Q: The target is a bacterial protein annotated as "transposase and inactivated derivatives". Its sequence: MNIFYLDPDPIRCAIFHGNKHVVKMILEYSQLLCAAHHLCDNVLCDDERAVLYKCTHQNHPCAVWVRGSKSHYDWLYRLFIALCDEYTHRYGKVHLTDQKLRHILLNCPISTDTPFIAPPQVMPDEYQGDDTVDAYRTYYRCGKADILAYTNRPTPDWL

The starting design, a 64-residue minibinder: MSDELLELRIEELEEDEGNPEAFKDEAYMLLEDSGFSNEEIKKILKENKTAEEIKIFVKKYRKQ

The two are predicted to dock like this:
């Protein structure tokens, strides 16, 4: 599980996700946001909580990062909805997770609001570096090149 | 990958059987996360065309 921090702006970050990551990461990012709701403040009614995905990777560095600050949760939520919009742009339909969770996950369960820091680097060590955007762009270029495709979007110029 | 996440991904595949491009991308990522290599995935997808066939294959043969 990675948070593919391909740009500091969540909308640009979503546009830079390859097709296969758009489909996969909508689910994976929603799981991170759902885990925060299971482990932090209760801000949902019972019907909303019943829709949440099960908490499975609570000790993963990305899951810990999401719960660490309101600014982290809100950034990942913005990425999540931007990816849902990318899915619709590229495939012409609304993702099932988007239908279930877009409005529920708007409700942030974290009251601690420390300044934003970049997500953890959890890719193979050979791609890691001082700048998190550069590290994830290197991971894309050098480790994921064979699965990257961009329907109805230009290929990112940094590939 | 947990059994619960697997069932969610199969649900998405079933919904996308009428959308070949989304189906292919979702099926590819499901098989990669199940531990199959790129060459294995190409072969599996030639022989398994529906969400149900992929579900049966993954439940029986997944490597992770």
């Amino acid at each position: 599980m990675n948070i593919f921090y391909l740009d500091p702006d969540p909308i640009r970050c979503a546009i830079f996700h390859g097709n296969k990551h758009v489909v996969k990461m909508i689910l994976e990012y929603s799981q991170l946001l759902c885990a925060a709701h299971h482990l932090c403040d209760n801000v949902l009614c019972d019907d909303e909580r019943a829709v949440l995905y099960k908490c499975t990777h609570q000790n993963h560095p990305c899951a810990v990062w999401v719960r660490g600050s309101k600014s982290h949760y809100d950034w990942l939520y913005r990425l999540f909805i931007a990816l849902c919009d990318e899915y619709t742009h590229r495939y012409g339909k609304v993702h099932l997770t988007d239908q279930k969770l877009r409005h529920i996950l708007l409700n942030c369960p974290i009251s601690t609001d420390t300044p934003f820091i970049a997500p953890p680097q959890v890719m193979p060590d050979e791609y890691q570096g001082d700048d998190t955007v550069d590290a994830y762009r290197t991971y894309y270029r050098c480790g994921k090149a064979d699965i990257l495709a961009y329907t109805n979007r230009p290929t990112p110029d940094w590939l | 990958m947990s059994d619960e996440l697997l069932e969610l991904r199969i649900e998405e595949l079933e919904e996308d059987e009428g959308n070949p491009e989304a189906f292919k991308d979702e099926a590819y990522m499901l098989l990669e996360d199940s531990g199959f290599s790129n060459e294995e995935i190409k072969k599996i997808l030639k022989e398994n065309k529906t969400a149900e066939e992929i579900k049966i294959f993954v439940k029986k043969y997944r490597k992770q």

Where do they meet?

A: The binder's first two helices cover a mostly helical site. There the target presents lysines (K20, K24, K54, K93, K100), tyrosines (Y53, Y87, Y91) and aliphatic side chains (V23, L27, L96, I147). All structures and binding effects here are computed by a model, with nothing measured.

Q: The first step is L8V/E15D/D25P/Y28A. L8 rests on target Y53, E15 on K93 and L96, D25 on K20, V23 and Y91, and Y28 on K20 and I147. What happens?

A: Predicted affinity is much lower, and the model cannot place the binder reliably. Proline may disrupt helix 2, but no single change can be blamed.

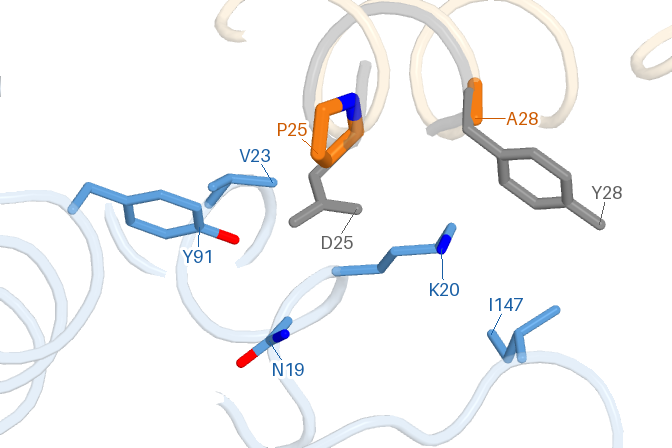
D25P and Y28A on the earlier pose near target K20, V23, Y91 and I147, with old side chains gray, new ones orange and target residues blue. Here and below, any dashes link polar atoms that lie close in one sampled model; the text counts only contacts that most of the models share.

Q: Back on the starting design, what about M29H? This helix 2 methionine lies against target K20 and K24.

A: It is a far poorer predicted binder, with an uncertain pose. A flexible methionine probably fits along the lysines' hydrocarbon stems better than a polar ring does.

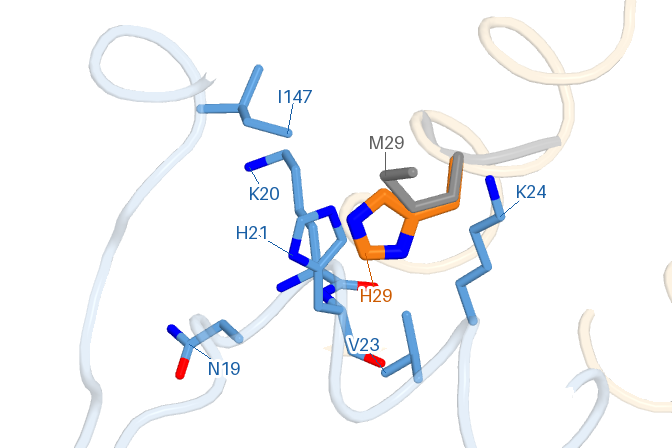
M29H on the earlier pose, near target K20 and K24.

Q: And L8K, where helix 1 touches target Y53?

A: The calculation disfavors it and settles on no clear pose. A positive charge may be unwelcome near target K54 and K100.

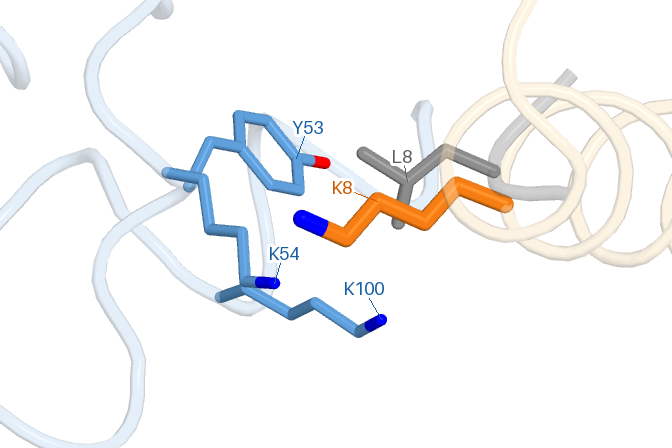
L8K with target Y53, K54 and K100.

Q: Y28F removes a hydroxyl from the helix 2 ring that meets target K20 and I147. How does it fare?

A: It is superior by the score and becomes the best design so far, the base for the next step. Both contacts remain, suggesting that the spot suits a purely nonpolar ring.

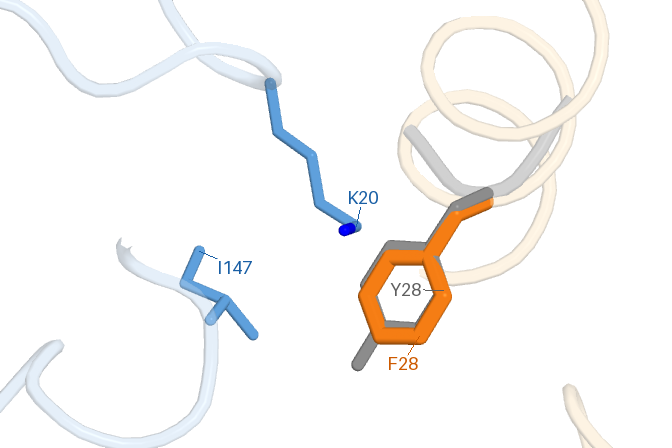
Y28F with target K20 and I147.

Q: Next is D25F. The aspartate forms a salt bridge with target K20, hydrogen-bonds to Y91 and touches V23.

A: Predicted affinity falls sharply, and no dependable pose emerges. Phenylalanine is bulky and can make neither polar bond, which likely explains it.

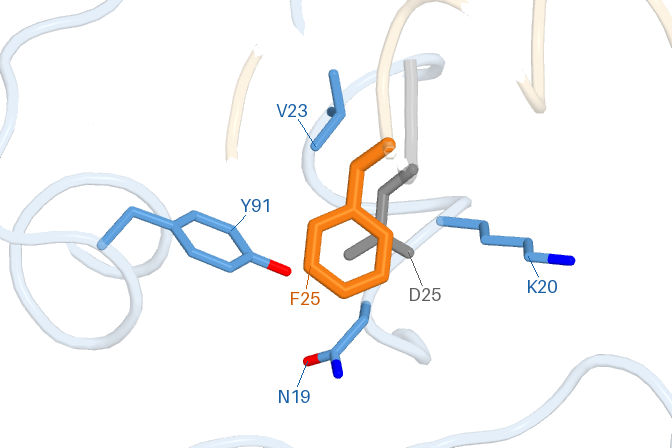
D25F with target K20, V23 and Y91.

Q: What about D25N, at that same aspartate?

A: The score is about level, so D25 stays. Asparagine hydrogen-bonds to target K20 and Y91, and binder E21 gains a bond to target T151. A small hydrogen-bonding group seems to matter more here than charge.

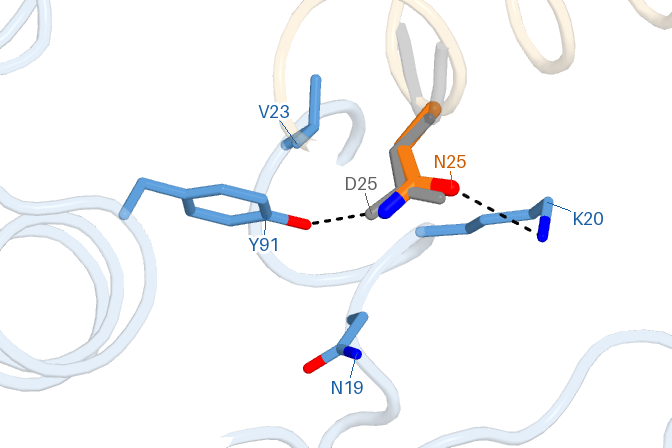
D25N with target K20, V23 and Y91.

Q: E4R reverses a charge on helix 1, where the glutamate now pairs with target K54. The result?

A: It is a poorer predicted binder. Arginine still touches K54, but repulsion presumably replaces the salt bridge. Binder D25 also loses contact with target V23.

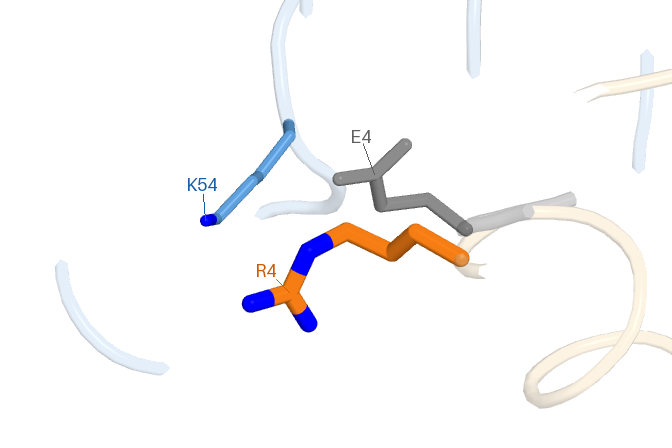
E4R with target K54.

Q: M29E puts an acid in place of the methionine against target K20 and K24. What follows?

A: It is strongly disfavored, leaving the pose unresolved. As with histidine, the likely cost is lost nonpolar packing, which an opposite charge apparently cannot replace.

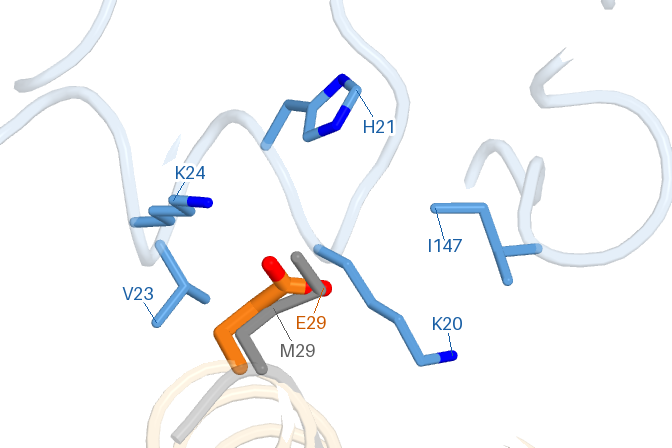
M29E with target K20, V23 and K24.

Q: And E21G, early in helix 2, where the glutamate leans on target Y91?

A: Predicted affinity is much higher, and the change is kept. Glycine only grazes Y91, so the contacts do not explain the gain. Perhaps it relieves crowding or eases the turn into the helix.

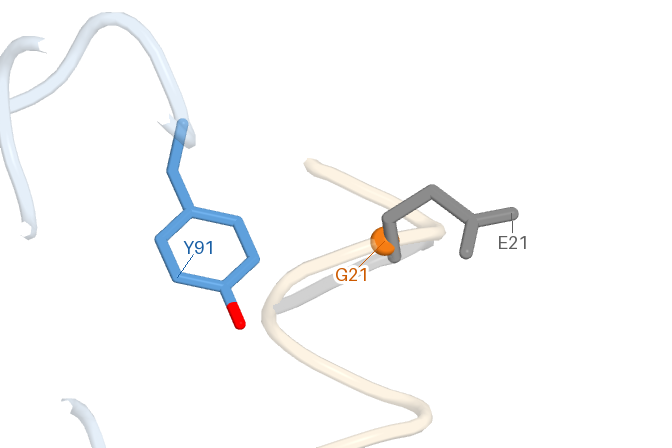
E21G with target Y91.

Q: Its neighbor A22 also sits against target Y91. What does A22Q do?

A: The variant is far inferior by the score and has no reliable placement. There may be too little room for glutamine.

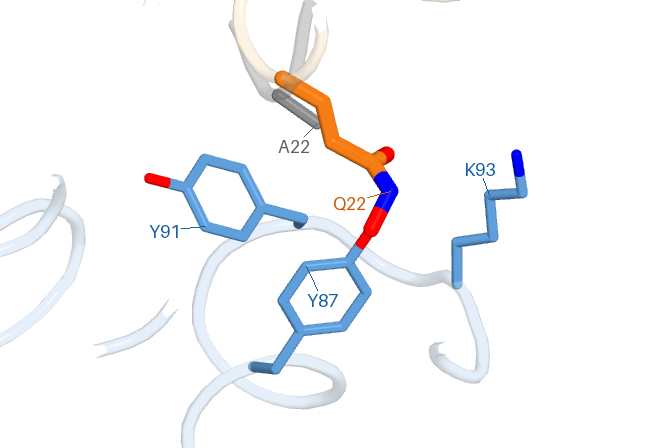
A22Q with target Y87, Y91 and K93.

Q: Consider D33L on helix 2. The aspartate bridges to target K24 but lies near the like charge of target E28.

A: The calculation disfavors it heavily. Leucine still touches K24, and binder R9 picks up contacts with target K24 and E28. Those apparently cannot make up for removing the lysine's polar partner.

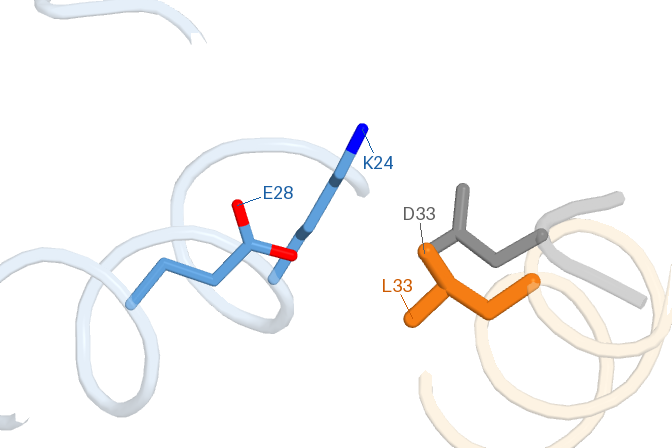
D33L with target K24 and E28.

Q: How about E15H? This helix 1 glutamate touches target L96 and has a backbone hydrogen bond with K93.

A: It is a better predicted binder and is carried forward. Histidine keeps both contacts and adds a hydrogen bond to target Q99, though binder E12 loses one to the backbone of L96. The new bond or the ring's fit on L96 may be responsible.

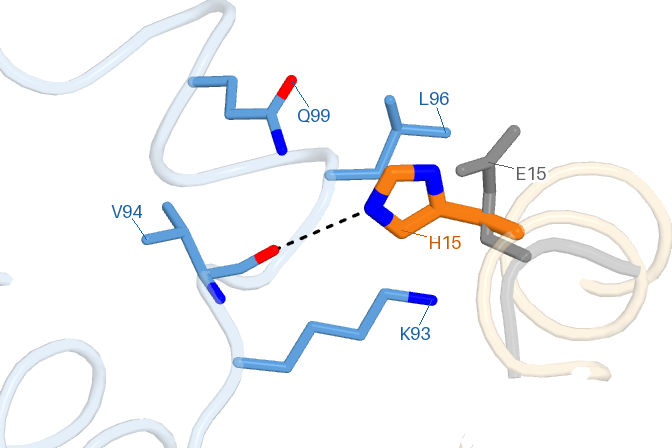
E15H with target K93, L96 and Q99.

Q: What of A22M, with the alanine now against target Y87 and Y91?

A: Predicted affinity drops steeply. Methionine touches both and reaches target K93, but binder N19 loses its hydrogen bond to the backbone of target Y91. Together with glutamine, this suggests that larger side chains displace the adjoining loop.

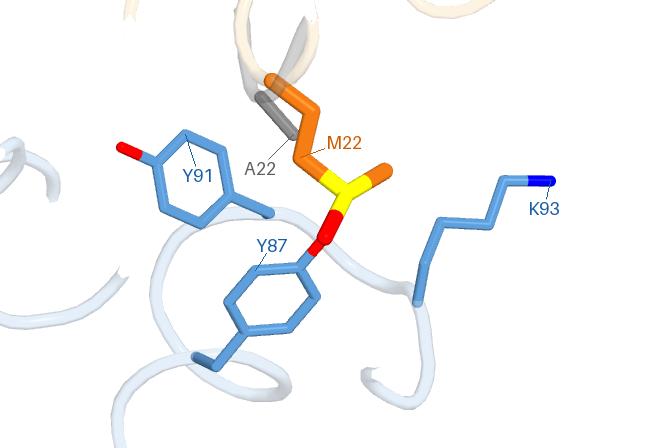
A22M with target Y87, Y91 and K93.

Q: H15D replaces the histidine that contacts target K93, L96 and Q99. How does it compare?

A: It is inferior by the score. The binder takes a different pose, in which the aspartate has no lasting target contact. It may be too short to cover L96 as glutamate and histidine do.

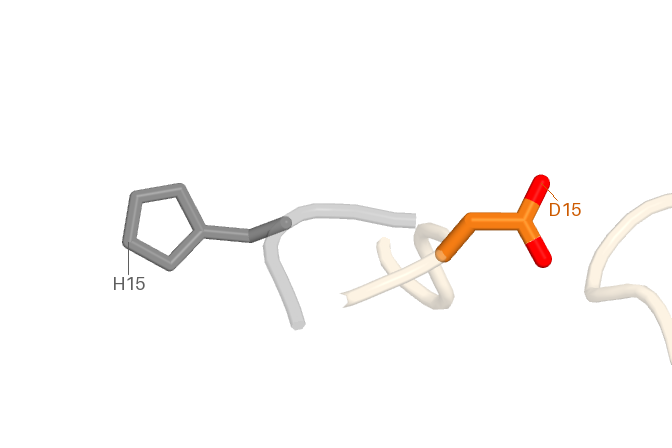
H15D, with the old binder laid onto the new pose.

Q: And I56E, on helix 4, where the isoleucine makes no regular contact with the target?

A: Predicted affinity is essentially unchanged, and I56 is retained. Glutamate stays clear of the target too, which probably explains the indifference.

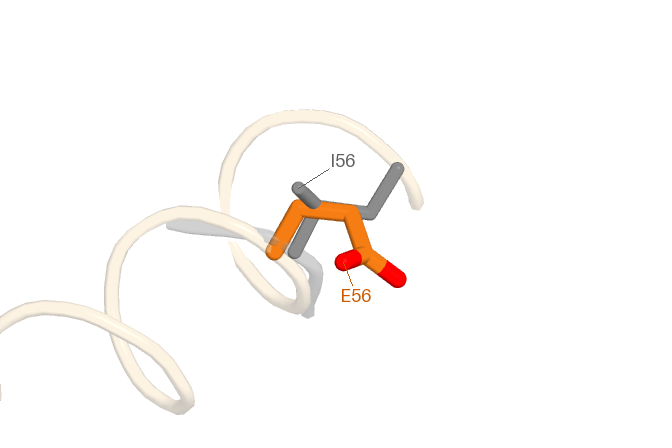
I56E, with no target residue close enough to draw.

Q: E12Q neutralizes a helix 1 glutamate that touches target L27, H95 and L96 and hydrogen-bonds to T97. What comes of it?

A: The calculation has no real preference, so E12 remains. Glutamine bonds instead to target Y87, H95 and the backbone of L96, seemingly an even trade.

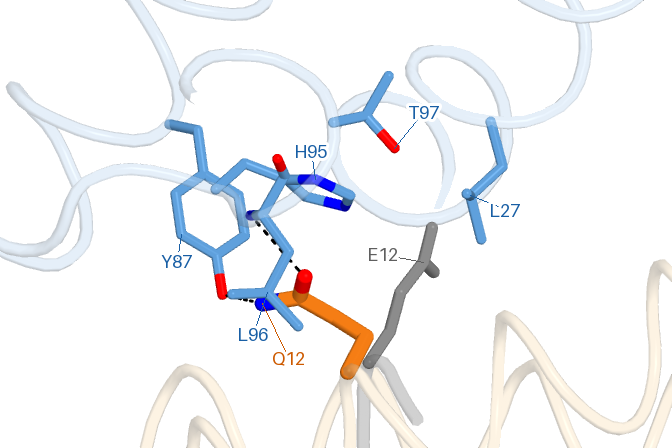
E12Q with target L27, Y87, H95, L96 and T97.

Q: What about R9M, where helix 1 rests on target L27?

A: It scores about the same and is not adopted. Methionine keeps that contact, so arginine's hydrocarbon stem may be the useful part.

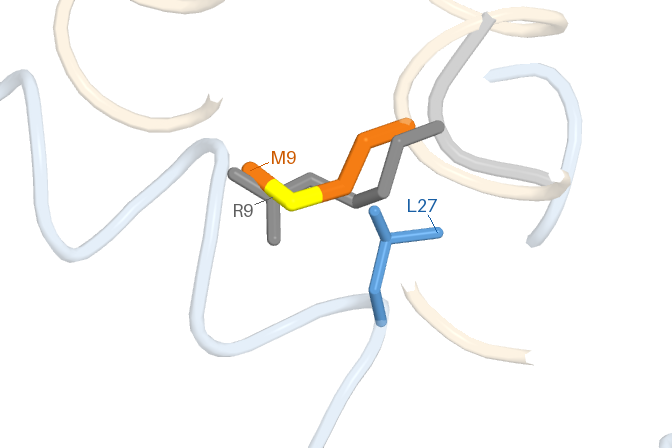
R9M with target L27.

Q: D16L changes a helix 1 aspartate that hydrogen-bonds to target Y87 and pairs with K93. How does that go?

A: It makes a much poorer predicted binder. Leucine merely brushes Y87, and losing both polar bonds is the probable cause.

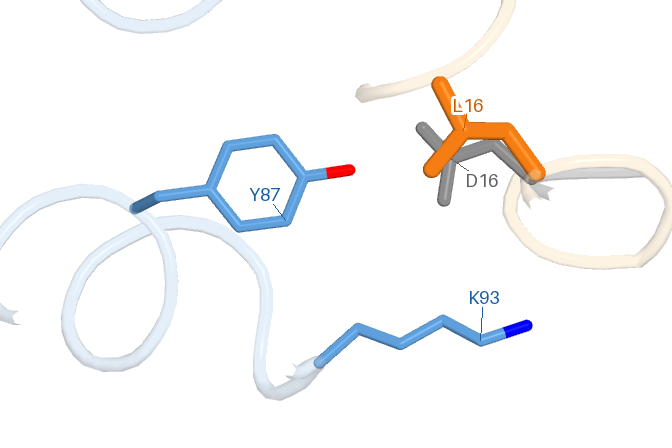
D16L with target Y87 and K93.

Q: Now take R9M/E12Q/D33S/Y61N. R9 touches target L27, E12 meets L27, H95, L96 and T97, and D33 bridges to K24 near E28. Y61, on helix 4, has no steady partner.

A: The combination is favored over the best design so far and is kept. M9 stays on target L27, Q12 bonds to Y87, H95 and the backbone of L96, and N61 remains clear of the target. Binder L5 gains contact with target E28, and L8 with Q31.

S33 hydrogen-bonds to target K24, plausibly preserving a polar partner while removing repulsion from E28. Still, no one change earns the credit: R9M and E12Q are neutral alone, and the other two are never isolated.

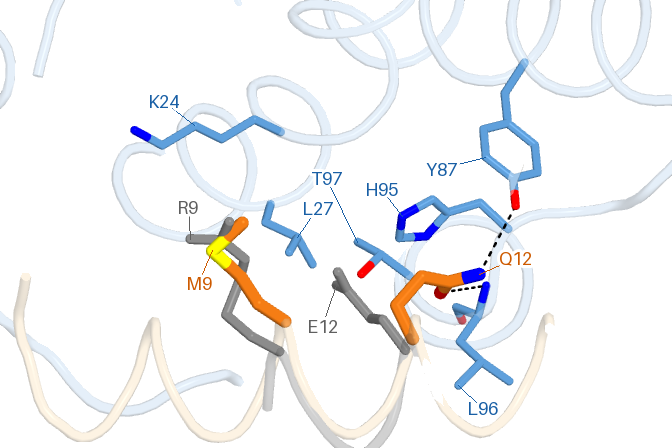
E12Q and R9M with target K24, L27, Y87, H95, L96 and T97.

Q: Which design is best overall?

A: That one, carrying R9M/E12Q/E15H/E21G/Y28F/D33S/Y61N. It is a far better predicted binder than the start, with a confidently modelled interface.

Its sequence: MSDELLELMIEQLEHDEGNPGAFKDEAFMLLESSGFSNEEIKKILKENKTAEEIKIFVKKNRKQ

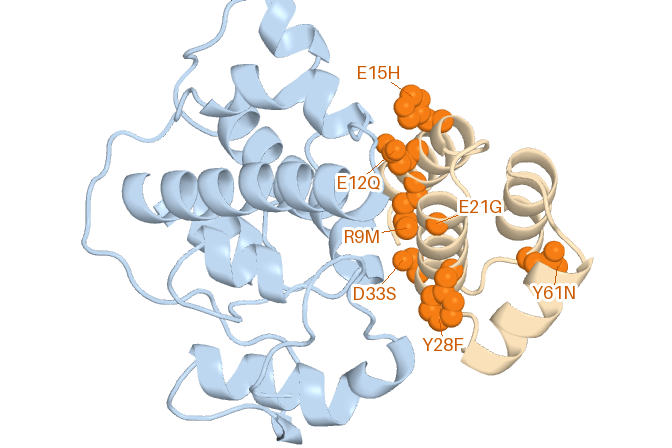
The final complex, with the target pale blue, the binder pale orange and side chains that differ from the start as orange spheres.

Q: So what does this target want from a binder?

A: The predictions favor nonpolar packing framed by well-placed polar groups. On helix 2, that means phenylalanine at 28 against target K20 and I147, and methionine at 29 along K20 and K24. Position 25 takes aspartate or asparagine for target K20 and Y91, and 33 a small polar partner for K24. Beside target Y91, small residues do best: glycine at 21 and alanine at 22.

On helix 1, they favor glutamate at 4 by target K54, leucine at 8 on Y53, and aspartate at 16 for Y87 and K93. Position 9 accepts arginine or methionine on target L27, and 12 accepts glutamate or glutamine near H95. Histidine at 15 does best on target L96, though its bond to Q99 is absent from the final model.

The calculations disfavor positive charge at binder positions 4 and 8, aspartate at 15, bulk at 22, polar replacements for M29, and hydrophobic residues in place of the polar contacts at 16, 25 and 33.